# Reading the interface of a minibinder for a DUF6879 protein

Target, a DUF6879 domain-containing protein: MPVDGSSPVLLDGEEWQSYFRDFRHSAFRLEVHQTYTMPAESESLRSFLGGDSLPEGFNAAWHQTIRGHIASGRTMTRAKIARRPLTDYSRYLFEWCIPGNVAAGEDYRIVDLTDRPEAGLPDQDFWLFDDAVVVHLNYRADGTQINRELIMDPDLDTYRLWRDLALKDAVPFGEYRS

Starting minibinder, 75 residues: MSEEEKEDKKLSEEARREVEKKLKEEGLKYEQLEPYKALLPFLAEAVYNVDGKKVKAFYIRLSGRIVIKEIEKLQ

Backbone model:
Amino acid sequence: MPVDGSSPVLLDGEEWQSYFRDFRHSAFRLEVHQTYTMPAESESLRSFLGGDSLPEGFNAAWHQTIRGHIASGRTMTRAKIARRPLTDYSRYLFEWCIPGNVAAGEDYRIVDLTDRPEAGLPDQDFWLFDDAVVVHLNYRADGTQINRELIMDPDLDTYRLWRDLALKDAVPFGEYRS
Amino acid sequence: MSEEEKEDKKLSEEARREVEKKLKEEGLKYEQLEPYKALLPFLAEAVYNVDGKKVKAFYIRLSGRIVIKEIEKLQ
Repeated sequence: MPVDGSSPVLLDGEEWQSYFRDFRHSAFRLEVHQTYTMPAESESLRSFLGGDSLPEGFNAAWHQTIRGHIASGRTMTRAKIARRPLTDYSRYLFEWCIPGNVAAGEDYRIVDLTDRPEAGLPDQDFWLFDDAVVVHLNYRADGTQINRELIMDPDLDTYRLWRDLALKDAVPFGEYRS
Repeated sequence: MSEEEKEDKKLSEEARREVEKKLKEEGLKYEQLEPYKALLPFLAEAVYNVDGKKVKAFYIRLSGRIVIKEIEKLQ
């Protein structure tokens, strides 16, 4: 068995999905990109841009996951960095995706950096589970996902600081669009 | 002992057993340097000396995956 201090620990499939199912207390996400080019969203994004109405049952499985966690006393929080004018993807996110997540109980907040530098916040998407486990979500500039990396020895104080800074500057989604 | 503490203890015991089984199967000498800590209900870690290297061992119950990573030495 080689001991490898440089290889990333990548998460995929059911193993990755289990983080969202089985965390015990909290999950926090920092979203730093304005566009995510995810194959699973390509059809719904195209439908949105084509002027279609939000389909019945849109994202229902995720909403049910959120409701289950909230009912059990767990929290799910996101800080989304936004810059106006919103990209096509961000419009889709704001109009089709976030409202249902919030209605299900996800604490979705917006950090509007249109007219401000992002001093103190990283240029790195991550999840922080149970205030202790960090997973980086890595993307190319065009928004395509490269991988999901479990960070084996994170400087947790730094990630907690980033979460706290993002949340300090954030406005709850329901209050943002006014 | 809370139910969460009982679950963490069981995961830690399972992790130690499975990690050390793998280390033995690979013919590696090992010594646990720090106790297991459950980071999630399915993820536990500990620190070992493996053949003279300080390593962090992760046990991921869901897949049975064991990851061993050399950690940087403090000077």

The target site combines a helix bearing Glu15, Ser18 and Tyr19, the following loop with Phe23 and Arg24, and nonpolar strand residues such as Val9, Val133 and Leu150. The target's N-terminus and its Met152–Asp153 loop also take part. All structures and binding effects here come from computation rather than measurement.

Each variant is made from, and compared with, the reference: the best design so far. Residues below belong to the binder unless marked as the target's.

## Around target Arg24, Val133 and Asp153

Problem: Does E7R+L39I help or harm binding?

Solution: It harms predicted binding greatly. Glu7, in the first helix, forms a salt bridge with target Arg24, whereas Arg7 puts like charges together. Strand residue 39 keeps its contact with target Val133. Repulsion is a plausible cause, but either mutation could contribute.

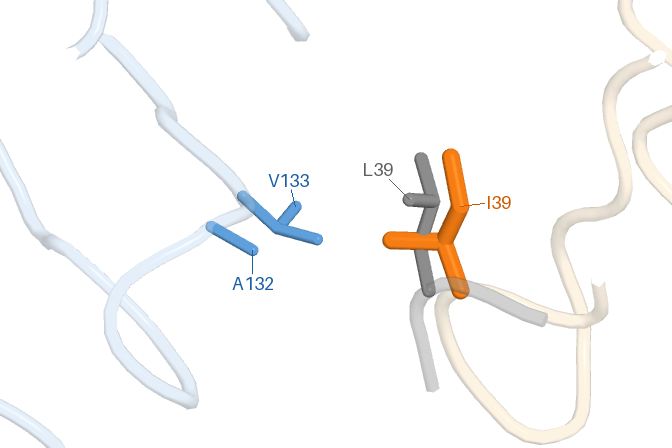
L39I beside target Ala132 and Val133, with the old side chain gray, the new one orange and target residues blue. In every panel, a dashed line is a polar contact in that particular model; the description keeps to bonds found in a majority of the models.

Problem: How does D8F+L40N+F42D change binding?

Solution: It severely erodes predicted binding. In the reference, Asp8 pairs with target Arg24, Leu40 nestles among target Tyr19, Phe23, Asp130 and Val133, and Phe42 lies against the target helix. The variant cannot be placed reliably, perhaps because it gives up a charge pair and nonpolar packing together.

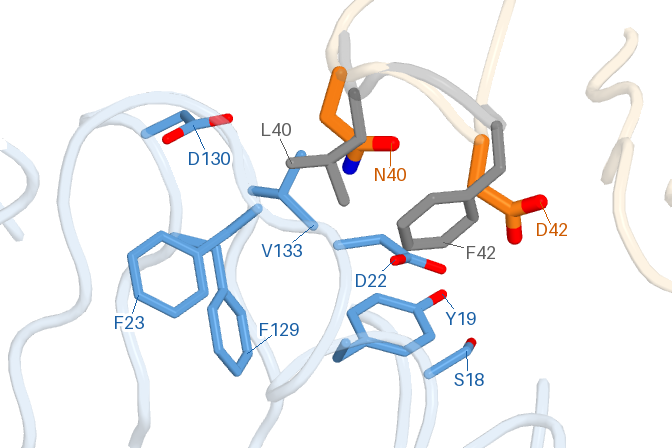
L40N+F42D overlaid on the reference pose, near target Tyr19, Asp22, Phe23 and Val133.

Problem: Is K56E+L62M expected to keep, gain or lose binding?

Solution: It is expected to lose a great deal. Strand residue Lys56 forms a salt bridge with target Asp153, and loop residue Leu62 touches target Ser18. Glutamate might repel that aspartate, but the variant has no dependable bound model to show this.

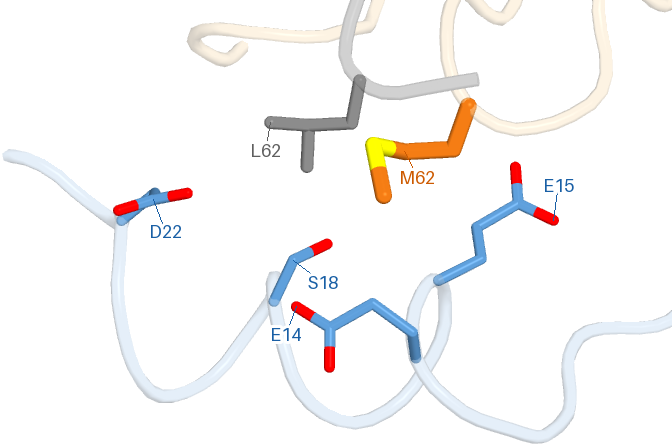
L62M near target Glu14, Glu15, Ser18 and Asp22.

Problem: In brief, what is the effect of K56Y?

Solution: Strongly negative, by prediction. Tyr56 touches and hydrogen-bonds to target Asp153, but the salt bridge is gone. This suggests that a neutral hydrogen bond cannot replace the positive charge here.

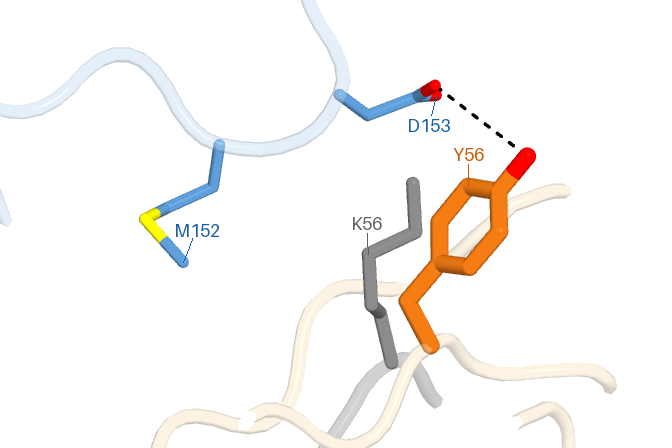
K56Y beside target Met152 and Asp153.

Problem: What is L39V likely to do to binding?

Solution: It is predicted to diminish it. Both side chains meet target Val133, but the shorter, beta-branched valine may fit less snugly.

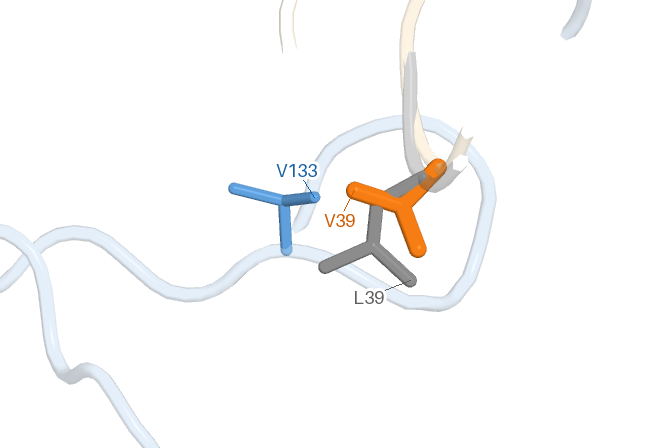
L39V beside target Val133.

Problem: Does L28F+L39V help or harm binding?

Solution: It harms modelled binding greatly. Leu28, in a loop, has no lasting target contact, while Phe28 reaches target Pro2, and Val39 still meets target Val133. The loss exceeds that from L39V alone, implicating Phe28, although the added contacts do not explain why.

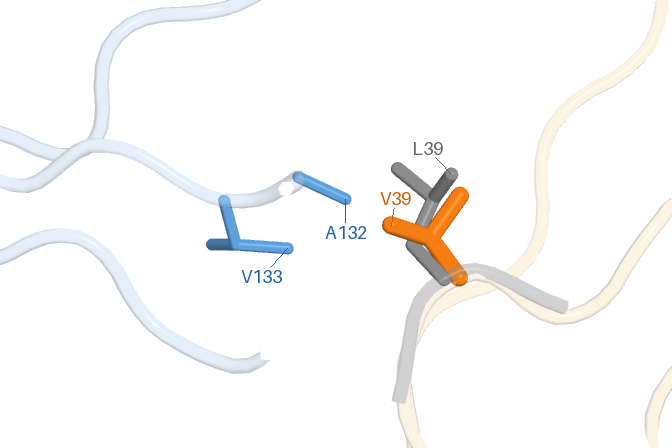
L39V beside target Ala132 and Val133.

## The binder's first helix and the middle of the site

Problem: How does E7T+D8E change binding?

Solution: It boosts predicted binding, and this variant becomes the reference. Thr7 gives up the salt bridge to target Arg24, while Glu8 keeps the one Asp8 makes. Elsewhere, Lys56 and Phe58 settle against target Asp153, which also comes near the like-charged Glu45. These mixed changes offer no clear explanation.

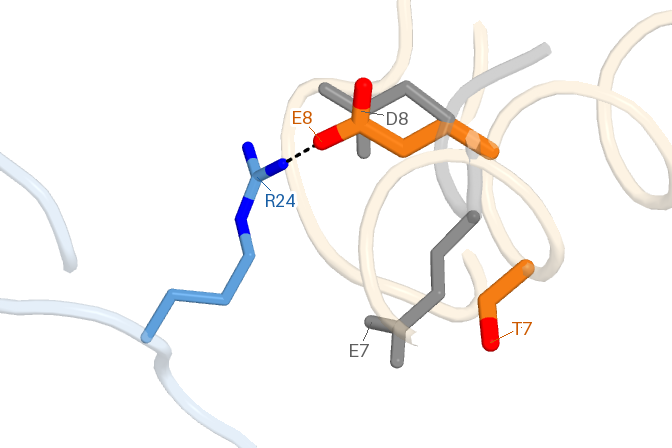
E7T+D8E beside target Arg24.

Problem: Should L40T+L62E keep, gain or lose binding?

Solution: A large loss is predicted. Thr40 retains target Asp130 and Val133 but misses target Tyr19 and Phe23, and Leu39 loses its contact. Leu62 touches target Glu15 in this reference; Glu62 adds a salt bridge to target Arg21 but approaches acidic target Asp22. Lost packing and repulsion may outweigh the new pairing.

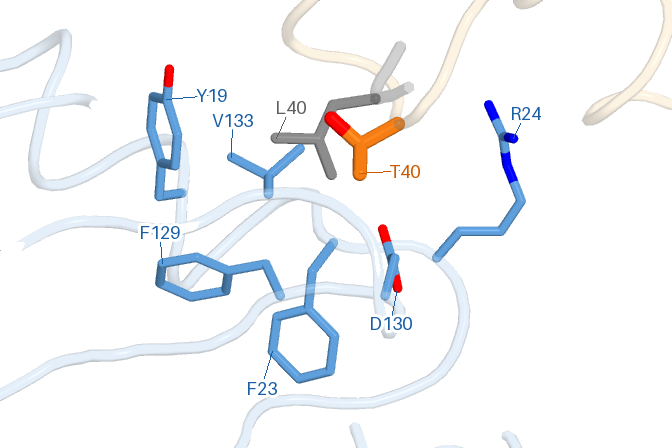
L40T among target Tyr19, Phe23, Asp130 and Val133.

Problem: In brief, what is the effect of L40S+F58I+I60D?

Solution: Strongly negative in the computation, with no trustworthy bound arrangement. Serine removes most of Leu40's nonpolar bulk, and Ile58 lacks the ring that rests on target Met152 and Asp153. Asp60 introduces an acid where Ile60 grazes target Val9, Glu15 and Leu150. Any of these could contribute.

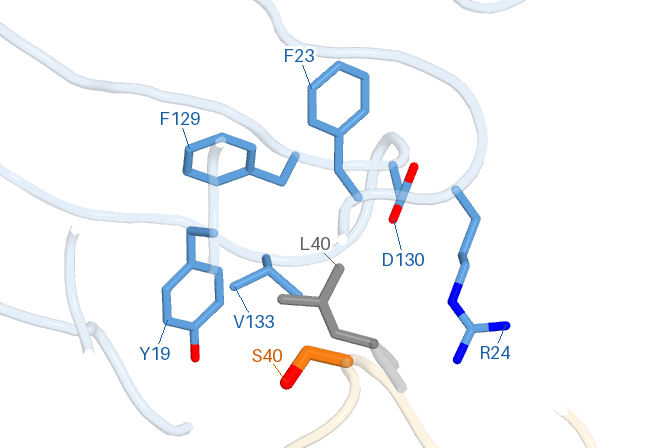
L40S among target Tyr19, Phe23, Asp130 and Val133.

Problem: What is R65N likely to do to binding?

Solution: Essentially nothing is predicted, so the reference stays. Strand residue Arg65 pairs with target Glu15 and hydrogen-bonds to the backbone of target Leu10. Asn65 does neither, and Ser63 loses its hydrogen bond to target Glu15. These polar links may bring little net benefit over contact with water.

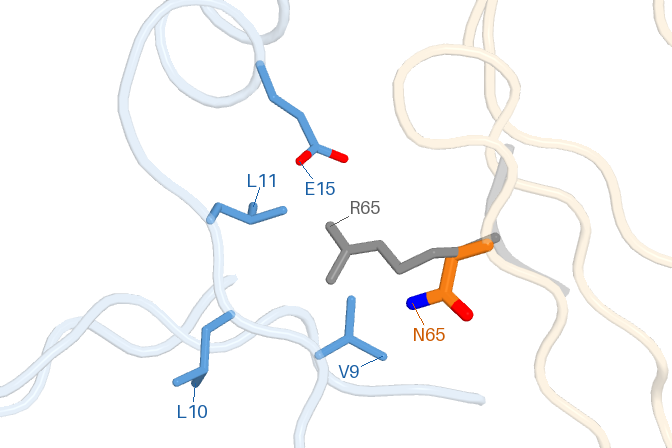
R65N near target Val9, Leu10, Leu11 and Glu15.

Problem: Does L40Y+F58N help or harm binding?

Solution: It harms predicted binding severely, leaving the binder's placement uncertain. Tyrosine may be too bulky for Leu40's niche beside target Tyr19 and Phe23, while asparagine may poorly replace Phe58 against target Met152.

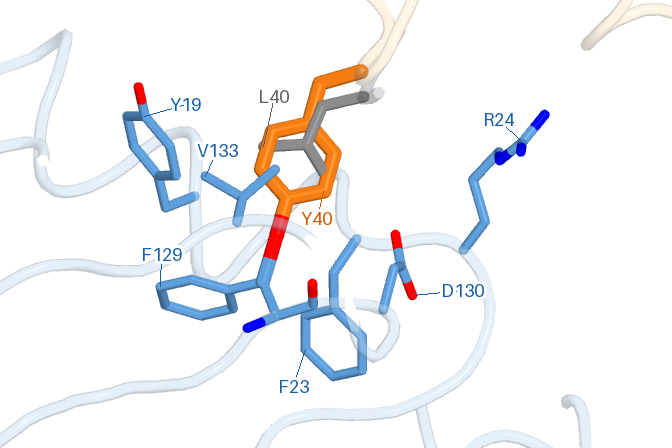
L40Y among target Tyr19, Phe23, Asp130 and Val133.

Problem: How does E8D change binding?

Solution: It boosts computed binding and gives the new reference. Both acids pair with target Arg24, but the shorter aspartate may sacrifice less flexibility in doing so. Only E7T now separates this design from the start, so that mutation accounts for the net gain, despite removing a salt bridge.

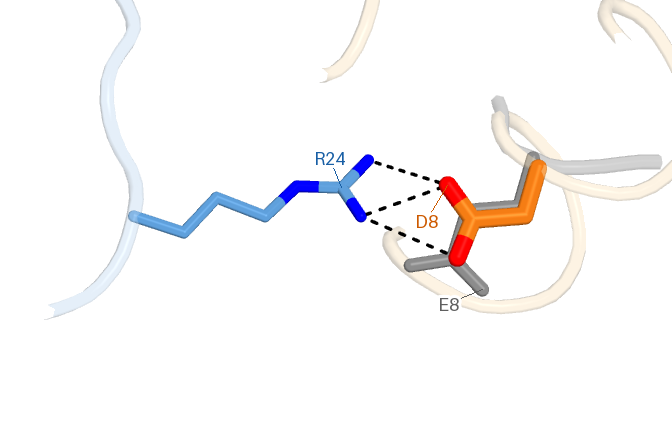
E8D beside target Arg24.

## The binder's C-terminal strands and nearby loops

Problem: Is L62E+I68V expected to keep, gain or lose binding?

Solution: A large loss is expected. Position 62 trades contact with target Glu15 for target Ser18 and brings a negative charge near target Glu14. Val68 still touches target Val3 but lacks Ile68's backbone hydrogen bond with target Gly5. Repulsion and a loosened strand edge could both matter.

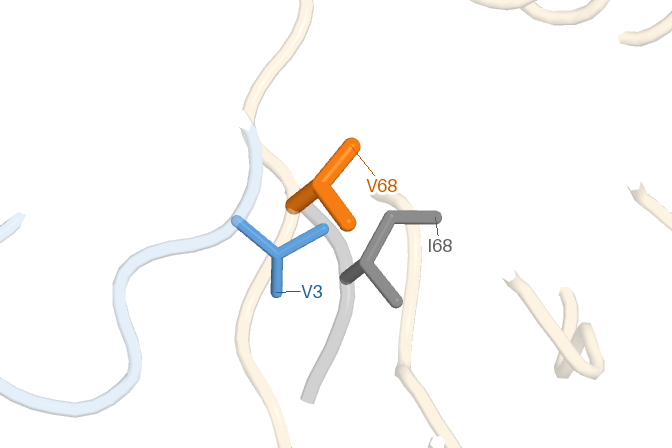
I68V beside target Val3.

Problem: In brief, what is the effect of F42Y+I60L?

Solution: Negative, by prediction. Tyr42 preserves Phe42's packing and adds hydrogen bonds to target Ser18 and Tyr19. Leu60 rests on target Leu150, which Ile60 only brushes. The contacts look richer and do not explain the loss.

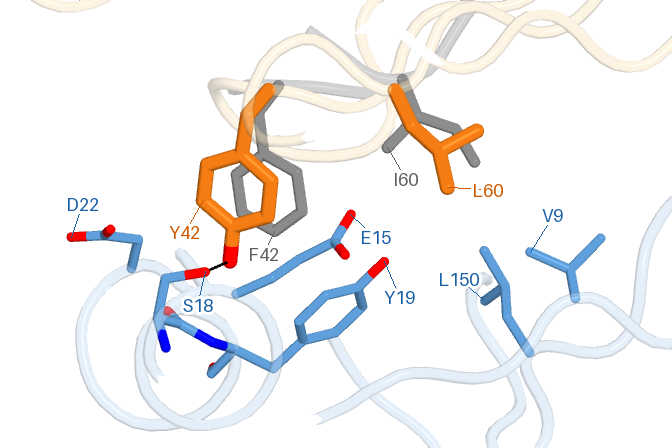
F42Y+I60L near target Ser18, Tyr19, Asp22 and Leu150.

Problem: What is Y36F+F58H+I60Y likely to do to binding?

Solution: It is predicted to enhance it, and all three mutations enter the reference. Where Ile60 makes only glancing contact, Tyr60 lies against target Glu15 and hydrogen-bonds to target Ser18. His58 keeps Phe58's contact with target Met152 but leaves target Asp153, and loop residue 36 makes no stable target contact either way. Lys56 gains a hydrogen bond to the backbone of target Met152, and Glu45 no longer crowds target Asp153. Tyrosine's reach and hydroxyl plausibly suit the polar helix face, but no mutation is isolated.

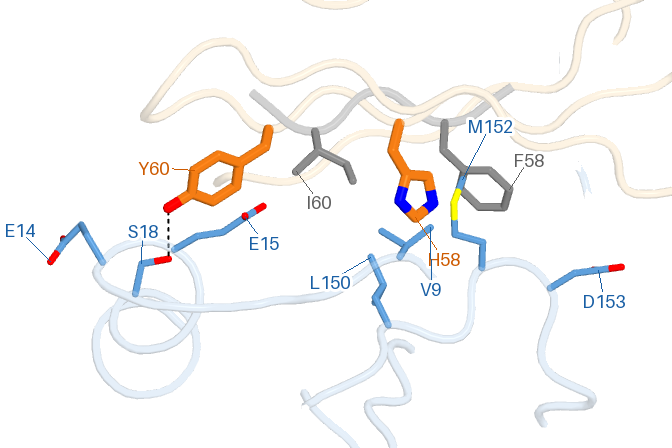
F58H+I60Y near target Glu15, Ser18, Met152 and Asp153.

Problem: Does K69M help or harm binding?

Solution: Neither, really, in the prediction, so the reference stays. Met69 preserves the packing against target Gly5 and Met152 but loses lysine's hydrogen bond to the backbone of target Ser7. A long side chain may matter more than charge here.

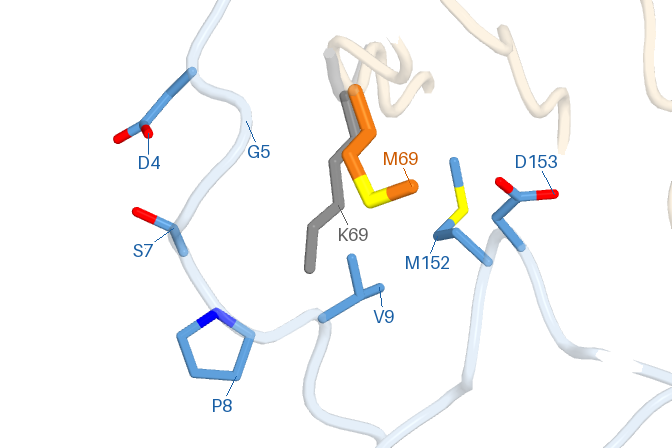
K69M near target Gly5, Ser7 and Met152.

## The whole interface

The best design carries E7T+Y36F+F58H+I60Y and is predicted to bind far better than the start.

Final sequence: MSEEEKTDKKLSEEARREVEKKLKEEGLKYEQLEPFKALLPFLAEAVYNVDGKKVKAHYYRLSGRIVIKEIEKLQ

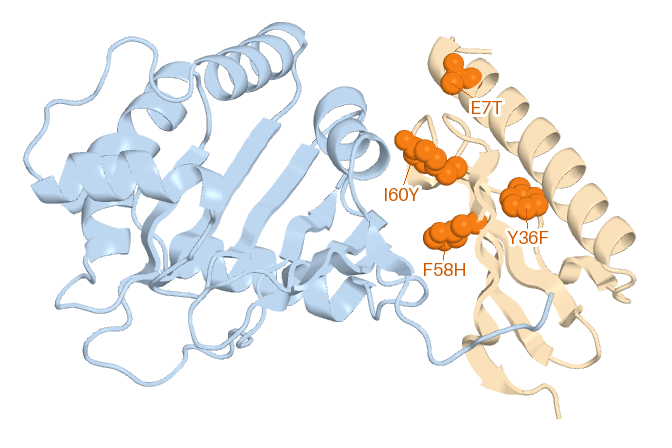
The final complex, with the target pale blue, the binder pale orange and side chains that differ from the start as orange spheres.

The predictions favor a nonpolar center, with Leu40 against target Tyr19, Phe23 and Val133, Leu39 and Leu43 on target Val133, and Phe42 on the target helix. Valine at 39 is unfavorable by itself. Every variant replacing Leu40 or Phe42 also fares worse, though each carries other mutations.

Around that center, the predictions favor selected charge pairs: positive Lys56 for target Asp153 and the short acid Asp8 for target Arg24, with neutral threonine at 7. They also favor the polar rings His58 and Tyr60, as introduced together with Phe36. Positions 65 and 69 each tolerate the neutral replacement tried.

The computed results argue against removing the charge at 56. More tentatively, they argue against small polar residues or tyrosine at 40, phenylalanine at 28, arginine at 7 beside target Arg24, and glutamate at 62 beside the acids of the target helix.